Side-chain changes in a minibinder against a universal stress protein

The target is a universal stress protein from Lactobacillales: MQHYQKILIAVDGSDQAEKAFKKAANVALRNKATLYIAHIIDMRAFQSVTSFDDEMADRATAVAKNTLTDYENYAKKLGVEDIQTVIEYGAPKTLIAKQLPTQYGIDLVMMGATGLNAVERLLIGSVSEYVIRHAPCDVLVVRTDLDNTTPSA

The starting minibinder is: QKPFSDKIASRILKSLAYEMMDFFEKKGLKKEYKEVEDLLVNKASKEKKYNTFKRFVEEFPELKEFEEILKNIEN

Folding the sequences together gives this model.
């Protein structure tokens, strides 16, 4: 009996997102679920530019489509039969936790953890923490093999 | 400030509605939460969402972070 029918994974092209995505594709395959692969264009990126017009929006959308094509092709090769790619503009935490699950009827949100702290505790980013607390469906946090290496400042 | 296209503006306003609902829920501001929720349920126009959110940004200091984004939506 299938448990999940509609699985959401948000991707940004990072190594952490890629690891979480590969797990999501396998879970979708095992459940014969629809895999929703979402790329979110963060609206806060627009606050630092003096101008953002349709040409810039089209360029951001084209980059997002190219990124999503790579993920979609991976899932197809793995054997996932129902794949939906989604591009949205806005705030990642409420998009992932509330807007997209409501819009598509998502019953599982998958996401990556950032790593381990100095005492081997799982580090969870602010978006992941919000999604765990507020999503209207099950959330699966994918542990990565990478440690909690701090990004260069 | 240059405005977003109508397509982008509508997507941003929908996302802002969820951000404001999150804020009002955390503050226990049930009237304001319901006002925003009704905009989504009733599929309110871009202009109605914009005017409502502009008022909230002016009223609530914690929402000032959205002021610049709203300027790019202005008709």
């Amino acid at each position: 009996m299938q448990h999940y029918q509609k699985i959401l994974i948000a991707v940004d092209g990072s190594d952490q997102a890629e690891k979480a995505f590969k797990k999501a594709a396998n879970v979708a395959l095992r459940n014969k679920a629809t895999l929703y692969i979402a790329h979110i264009i963060d609206m806060r990126a627009f606050q630092s530019v003096t101008s953002f017009d349709d040409e810039m929006a089209d360029r951001a959308t084209a980059v997002a489509k190219n990124t999503l094509t790579d993920y979609e092709n991976y899932a197809k090769k793995l054997g996932v039969e129902d794949i939906q790619t989604v591009i949205e503009y806005g705030a990642p935490k409420t998009l992932i936790a509330k807007q997209l699950p409501t819009q598509y009827g998502i019953d599982l949100v998958m996401m990556g953890a950032t790593g381990l702290n100095a005492v081997e505790r799982l580090l969870i980013g602010s978006v992941s923490e919000y999604v765990i607390r507020h999503a209207p469906c099950d959330v699966l946090v994918v542990r990565t093999d990478l440690d909690n290496t701090t990004p260069s400042a | 400030q240059k405005p977003f296209s109508d397509k982008i503006a509508s997507r941003i306003l929908k996302s802002l509605a969820y951000e404001m609902m999150d804020f009002f829920e955390k503050k226990g501001l049930k009237k304001e939460y319901k006002e925003v929720e009704d905009l989504l349920v009733n599929k309110a126009s871009k202009e109605k969402k914009y005017n409502t959110f502009k008022r909230f940004v002016e009223e609530f200091p914690e929402l000032k972070e959205f002021e610049e984004i709203l300027k790019n939506i202005e008709n």

All structures and binding outcomes described here come from a predictive model, and none has been measured.

The first mutant carries E19W, in helix 1 of the binder. In the starting design, which is the reference until a mutant outranks it, Glu19 rests against the target's Ala91 and Thr94 and hydrogen bonds to the threonine. The mutant is predicted to bind worse. Tryptophan reaches target Arg44, Ala91 and Lys93, but the bond to Thr94 is gone and contacts shift elsewhere. The added surface probably does not make up for losing a carboxylate in this basic neighborhood.

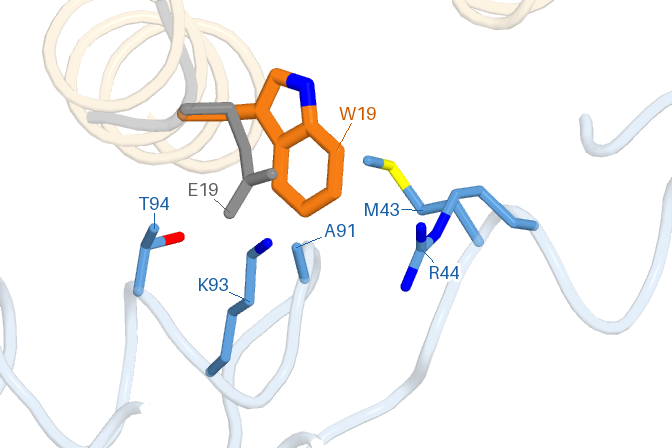
E19W, with the old side chain in gray, the new one in orange, and target residues including Arg44, Ala91, Lys93 and Thr94 in blue. Here and below, any dashes link polar atoms that lie close in one sampled model; the text follows the consensus of the predictions, so the two can differ.

One turn along the helix, D22E lengthens the binder's Asp22, which forms a salt bridge with target Lys93 and both touches and hydrogen bonds to target Tyr130. This mutant ranks lower. Glutamate keeps the salt bridge and still meets Tyr130, but without the hydrogen bond, which suggests that the placement of the charge matters.

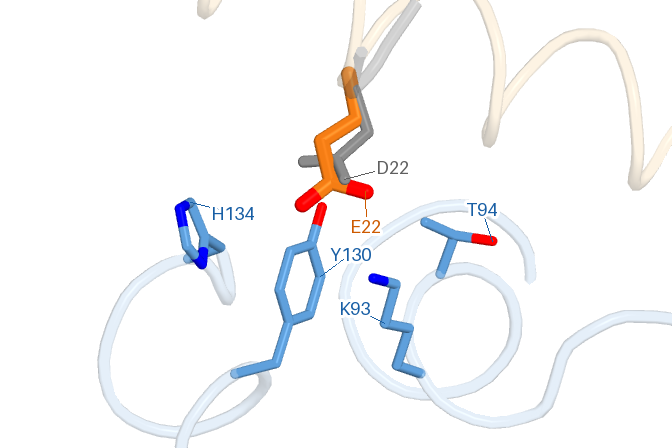
D22E beside target Lys93, Thr94, Tyr130 and His134.

D22F puts an aromatic ring in place of the same aspartate, next to target Lys93 and Tyr130. By the model, this mutant is far less likely to bind. It cannot be placed reliably on the target, so there are no new contacts to interpret. Phenylalanine can make neither of the aspartate's polar interactions, and its bulk may add to the cost.

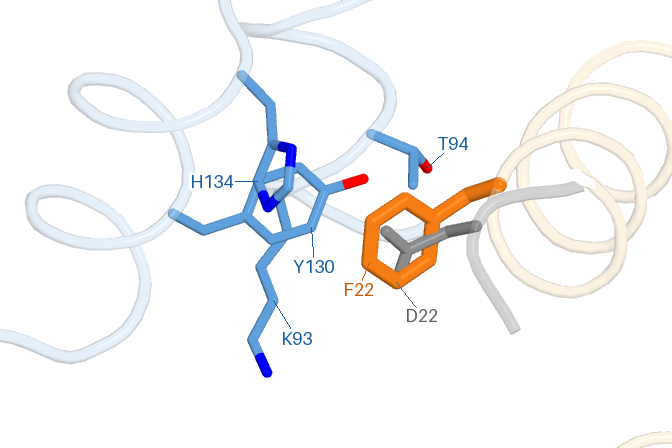
D22F, with target Lys93, Thr94, Tyr130 and His134 drawn.

E19Q turns the binder's Glu19, the neighbor of target Ala91 and Thr94, into an amide of nearly the same shape. The change is predicted to be strongly deleterious, and no dependable arrangement of the complex emerges. Because size is preserved, the lost charge is a likely cause, although that does not explain why tryptophan, also uncharged, costs less.

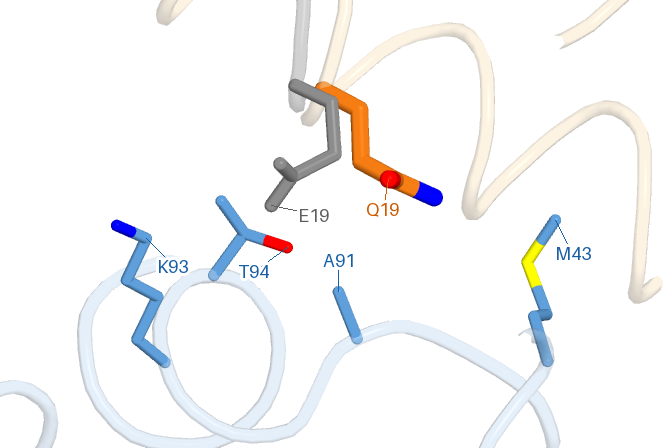
E19Q, with target Met43, Ala91, Lys93 and Thr94 drawn.

In binder helix 4, I69L alters an isoleucine that lies against target Met43 and Gln47. The mutant ranks lower than the reference. Leucine touches the same residues, so the contacts do not account for the result.

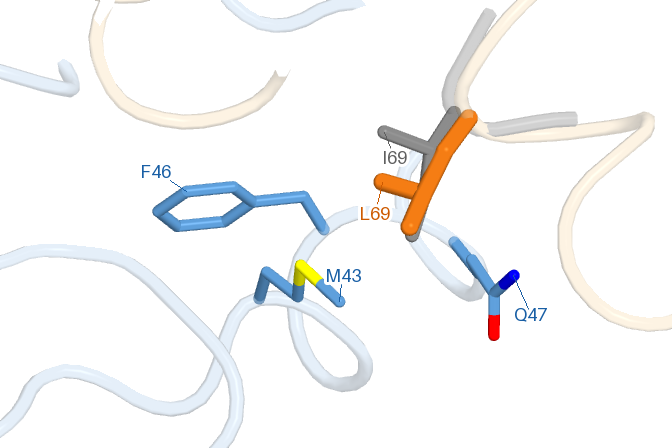
I69L near target Met43, Phe46 and Gln47.

K2S shortens Lys2, in the binder's opening loop, which only grazes target Thr50, Ser51 and Phe52. The change is predicted to be neutral and is not kept. Serine brushes target Asp54, and binder Asp22 gains a salt bridge with target Lys98. With so little contact before or after, the side chain at position 2 probably contributes little.

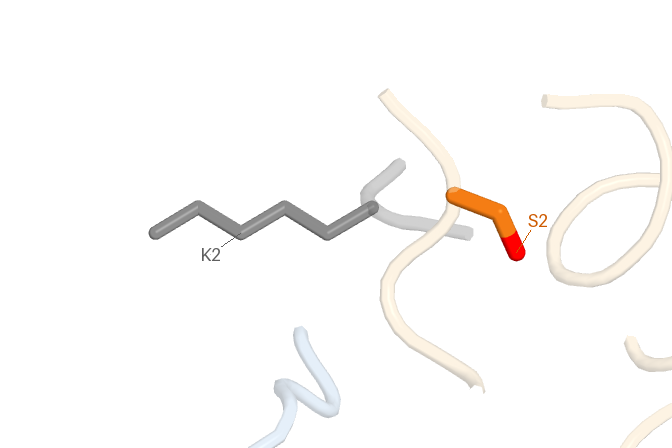
K2S, with the old binder laid onto the new pose and no target residue close enough to draw.

I8L moves the branch point of the binder's Ile8, a helix 1 residue in contact with target Ala57 and Tyr89. This mutant is predicted to bind much worse. Leucine retains Tyr89 but loses Ala57, while binder Ser15 parts from target Gly90 and binder Ile69 from target Gln47. Isoleucine's shape may help seat the helix, so that a small mismatch is felt across the interface.

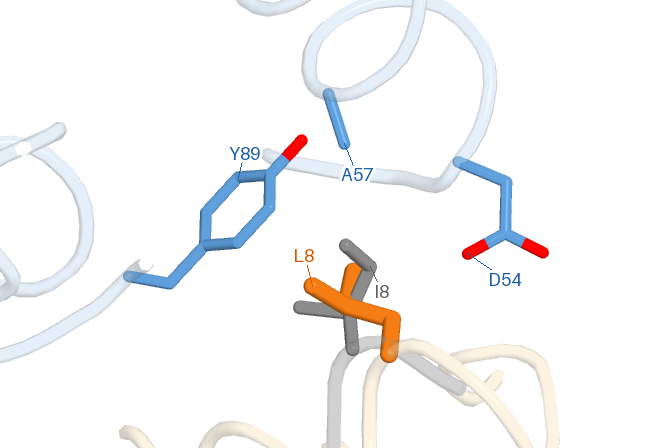
I8L among target Asp54, Ala57 and Tyr89.

With K14H, histidine replaces the binder's Lys14, which extends from helix 1 to target Gln99. The model predicts a harmful change. Histidine still touches Gln99, but the hydrogen bond from binder Ser5 to target Asp54 disappears. A shorter, mostly uncharged ring may substitute poorly for lysine, though the local contacts show no clear cause.

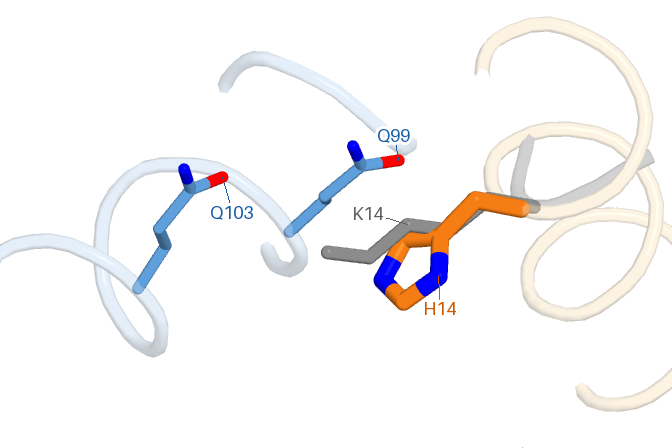
K14H beside target Gln99 and Gln103.

Back in the binder's opening loop, F4L replaces Phe4, whose ring sits against target Phe46 and Phe52. The change is predicted to be beneficial, and this mutant becomes the reference. Leucine contacts target Phe52 and Asp53, and binder Asn72 now reaches Phe52 as well. A smaller hydrophobic side chain may let this target loop settle closer to helix 4.

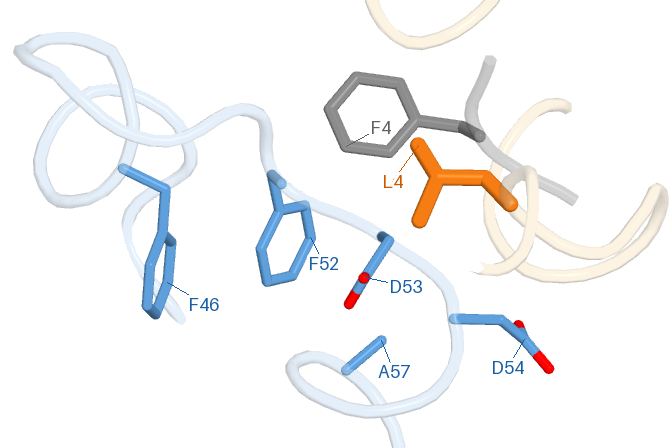
F4L with target residues including Phe46, Phe52 and Asp53.

N72I is made on top of F4L. In this reference, Asn72 of binder helix 4 touches target Ser51 and Phe52 and hydrogen bonds to the Phe52 backbone. The mutant ranks higher, so the reference now carries both changes. Isoleucine nestles against target Val49, Thr50 and Phe52, and covering this largely nonpolar patch plausibly outweighs the lost hydrogen bond. Elsewhere, binder Gln1 gains a hydrogen bond to the backbone of target Thr50, and binder Lys14 bonds to target Gln103. Binder Glu19 trades its hydrogen bond to target Thr94 for a salt bridge with target Arg44.

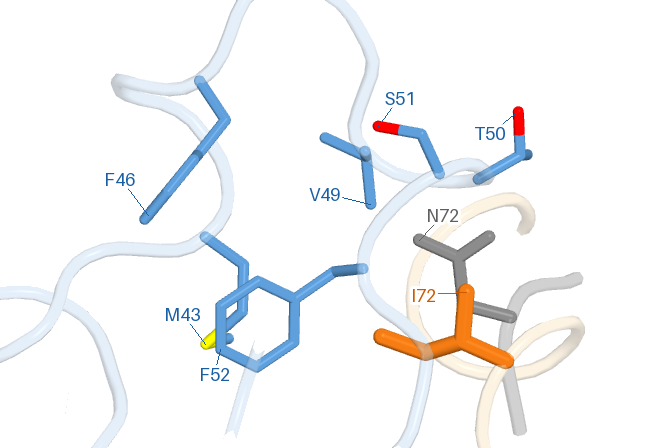
N72I with target residues including Val49, Thr50, Ser51 and Phe52.

E68R reverses the charge of the binder's Glu68, a turn earlier in helix 4, where it lies along target Val49 and Thr50. The result ranks far lower. Arginine instead leans on target Gln47 and hydrogen bonds to the backbone of Gln47 and Val49, and binder Glu65 gains a salt bridge with target Arg44. However, binder Gln1 loses target Thr50 and Asp53, and binder Arg11 no longer rests on target Tyr89. The new polar bonds seem to come at the expense of the fit elsewhere.

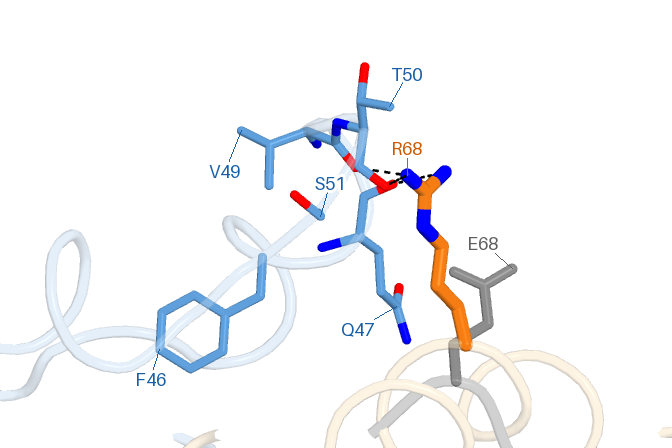
E68R with target residues including Gln47, Val49 and Thr50.

K14D places a short acid at binder position 14, where lysine now touches target Gln99 and hydrogen bonds to Gln103. The change is predicted to be very harmful. Aspartate hardly reaches Gln99 and makes no bond to Gln103, and binder Glu68 comes away from target Val49 and Thr50. Both the shorter reach and the reversed charge could contribute.

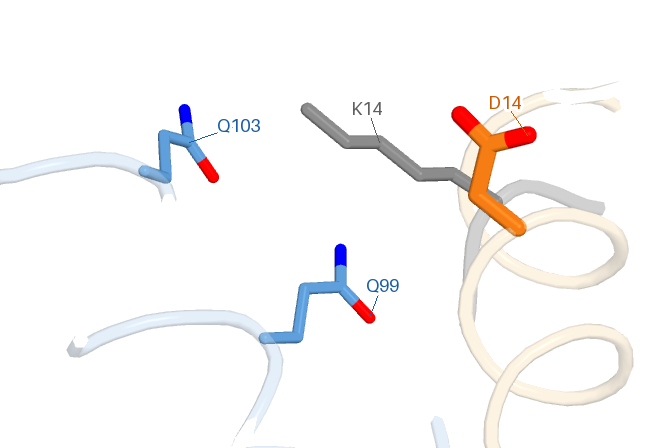
K14D near target Gln99 and Gln103.

K14R keeps the positive charge of that lysine while presenting a broader tip to target Gln99 and Gln103. This mutant is predicted to bind worse. Arginine maintains contact with Gln99 but not the bond to Gln103, and binder Gln1 loses target Thr50 and Asp53, even as helix 4 gains contact with target Gln47. Positive charge alone appears to be insufficient here.

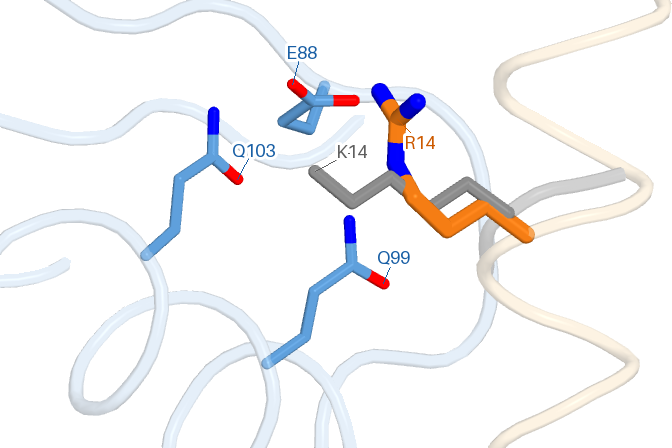
K14R with target Glu88, Gln99 and Gln103.

K14Y exchanges the same lysine, the partner of target Gln99 and Gln103, for a ring bearing a hydroxyl. The model rates this mutant much less likely to bind. Tyrosine meets Gln99 but does not bond to Gln103. None of the replacements at this position makes that bond, which suggests that lysine's slender, flexible chain and terminal amine suit these glutamines.

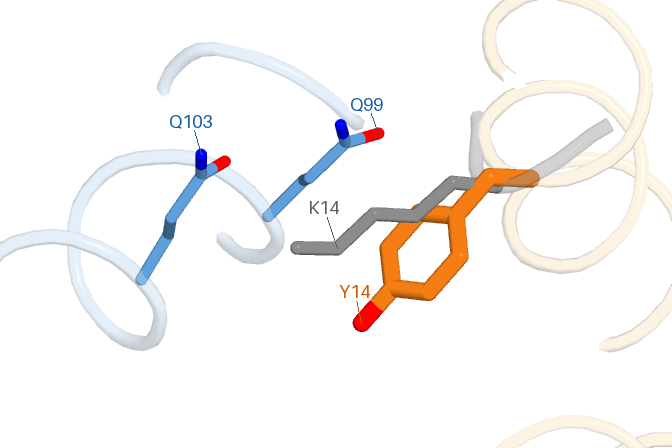
K14Y alongside target Gln99 and Gln103.

I12A trims the binder's Ile12, a helix 1 residue that in the reference touches target Met43 and Tyr89. It is predicted to be highly deleterious. Alanine keeps only Met43, and the bond between binder Lys14 and target Gln103 is among the losses elsewhere. A methyl group probably leaves this hydrophobic space underfilled.

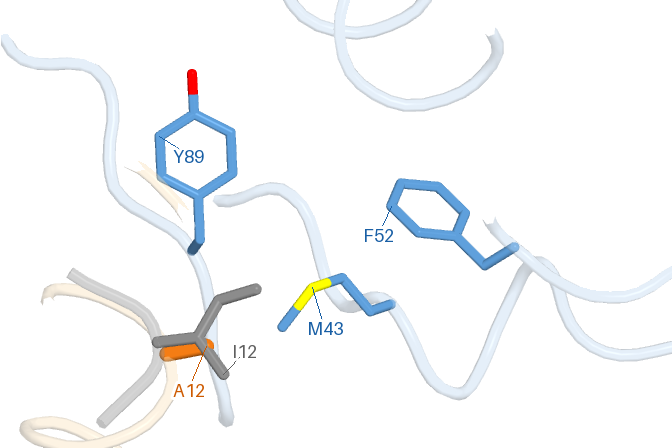
I12A among target Met43, Phe52 and Tyr89.

D22I introduces a branched hydrocarbon at the binder's Asp22, which still contacts and hydrogen bonds to target Tyr130. The mutant ranks lower. Isoleucine lies against target Thr94 and Lys98 instead, and the salt bridge from binder Glu25 to Lys98 is lost. As with the earlier changes here, a plausible cost is losing the short polar group that fits Tyr130.

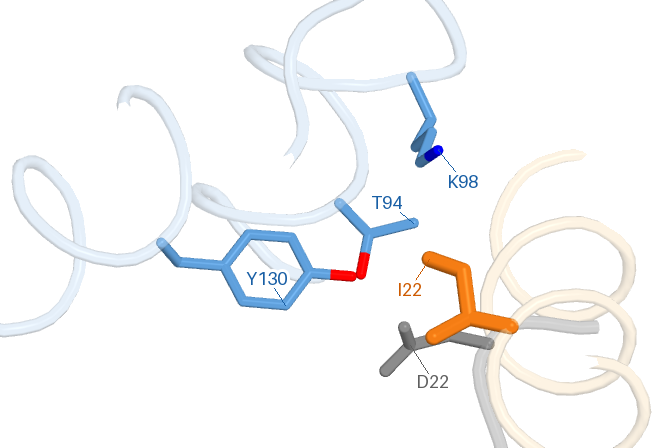
D22I near target Thr94, Lys98 and Tyr130.

I12L preserves the volume of binder Ile12 against target Met43 and Tyr89 but alters its branching. Predicted binding is worse. Leucine keeps Tyr89 and exchanges Met43 for target Phe46. Some contacts form elsewhere, but binder Gln1 and Lys14 lose their hydrogen bonds to the target. Since leucine costs less than alanine, bulk seems to meet part of the need here and shape the rest.

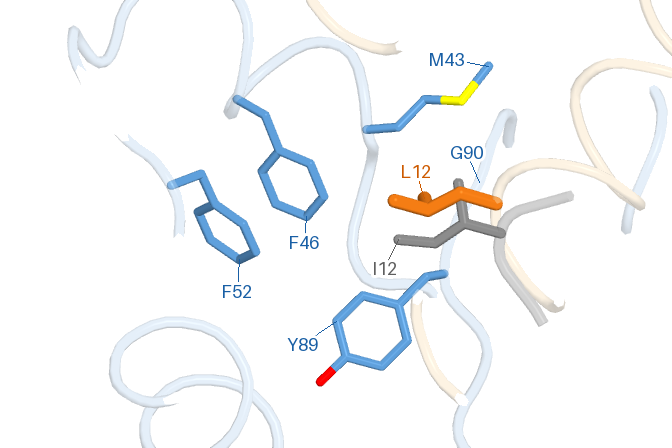
I12L with target residues including Met43, Phe46 and Tyr89.

E19Q returns in the current reference, where binder Glu19 forms a salt bridge with target Arg44 and touches Ala91 and Thr94. The mutant ranks far lower. Glutamine stays against Ala91 and Thr94, but the salt bridge is gone. The same large penalty in both backgrounds supports the inference that negative charge matters at this position.

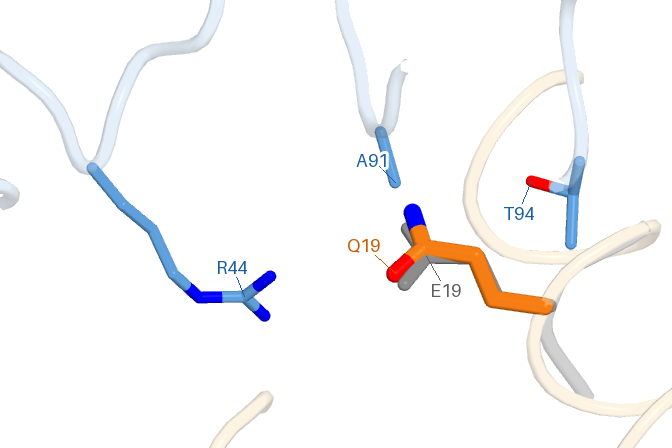
E19Q beside target Arg44, Ala91 and Thr94.

The best design overall carries F4L and N72I, ranks higher than the start and has a confidently predicted interface: QKPLSDKIASRILKSLAYEMMDFFEKKGLKKEYKEVEDLLVNKASKEKKYNTFKRFVEEFPELKEFEEILKIIEN

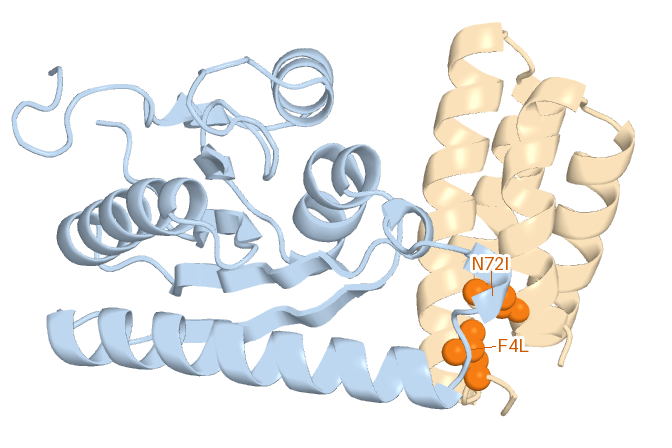
The final complex, with the target in pale blue, the binder in pale orange and the changed side chains, Leu4 and Ile72, as orange spheres.

Against this target, the predictions favor closely fitted aliphatic side chains on the nonpolar surfaces. Binder Leu4 and Ile72 meet target Phe52, with Ile72 also covering Val49 and Thr50. Binder Ile8 and Ile12 sit on target Tyr89, with Ile12 reaching Met43. Isoleucine is preferred over leucine at binder positions 8, 12 and 69.

On the polar side, the predictions favor a binder with lysine at 14 for target Gln99 and Gln103, glutamate at 19 for target Arg44 and Thr94, and aspartate at 22 for target Tyr130. They weigh most heavily against neutralizing position 19 with glutamine, reversing the charge at 14 or 68, placing tyrosine at 14 or phenylalanine at 22, shrinking 12, and shifting the branch at 8. Even a swap that preserves charge or volume can weaken predicted binding, so reach and shape deserve as much attention as chemical class.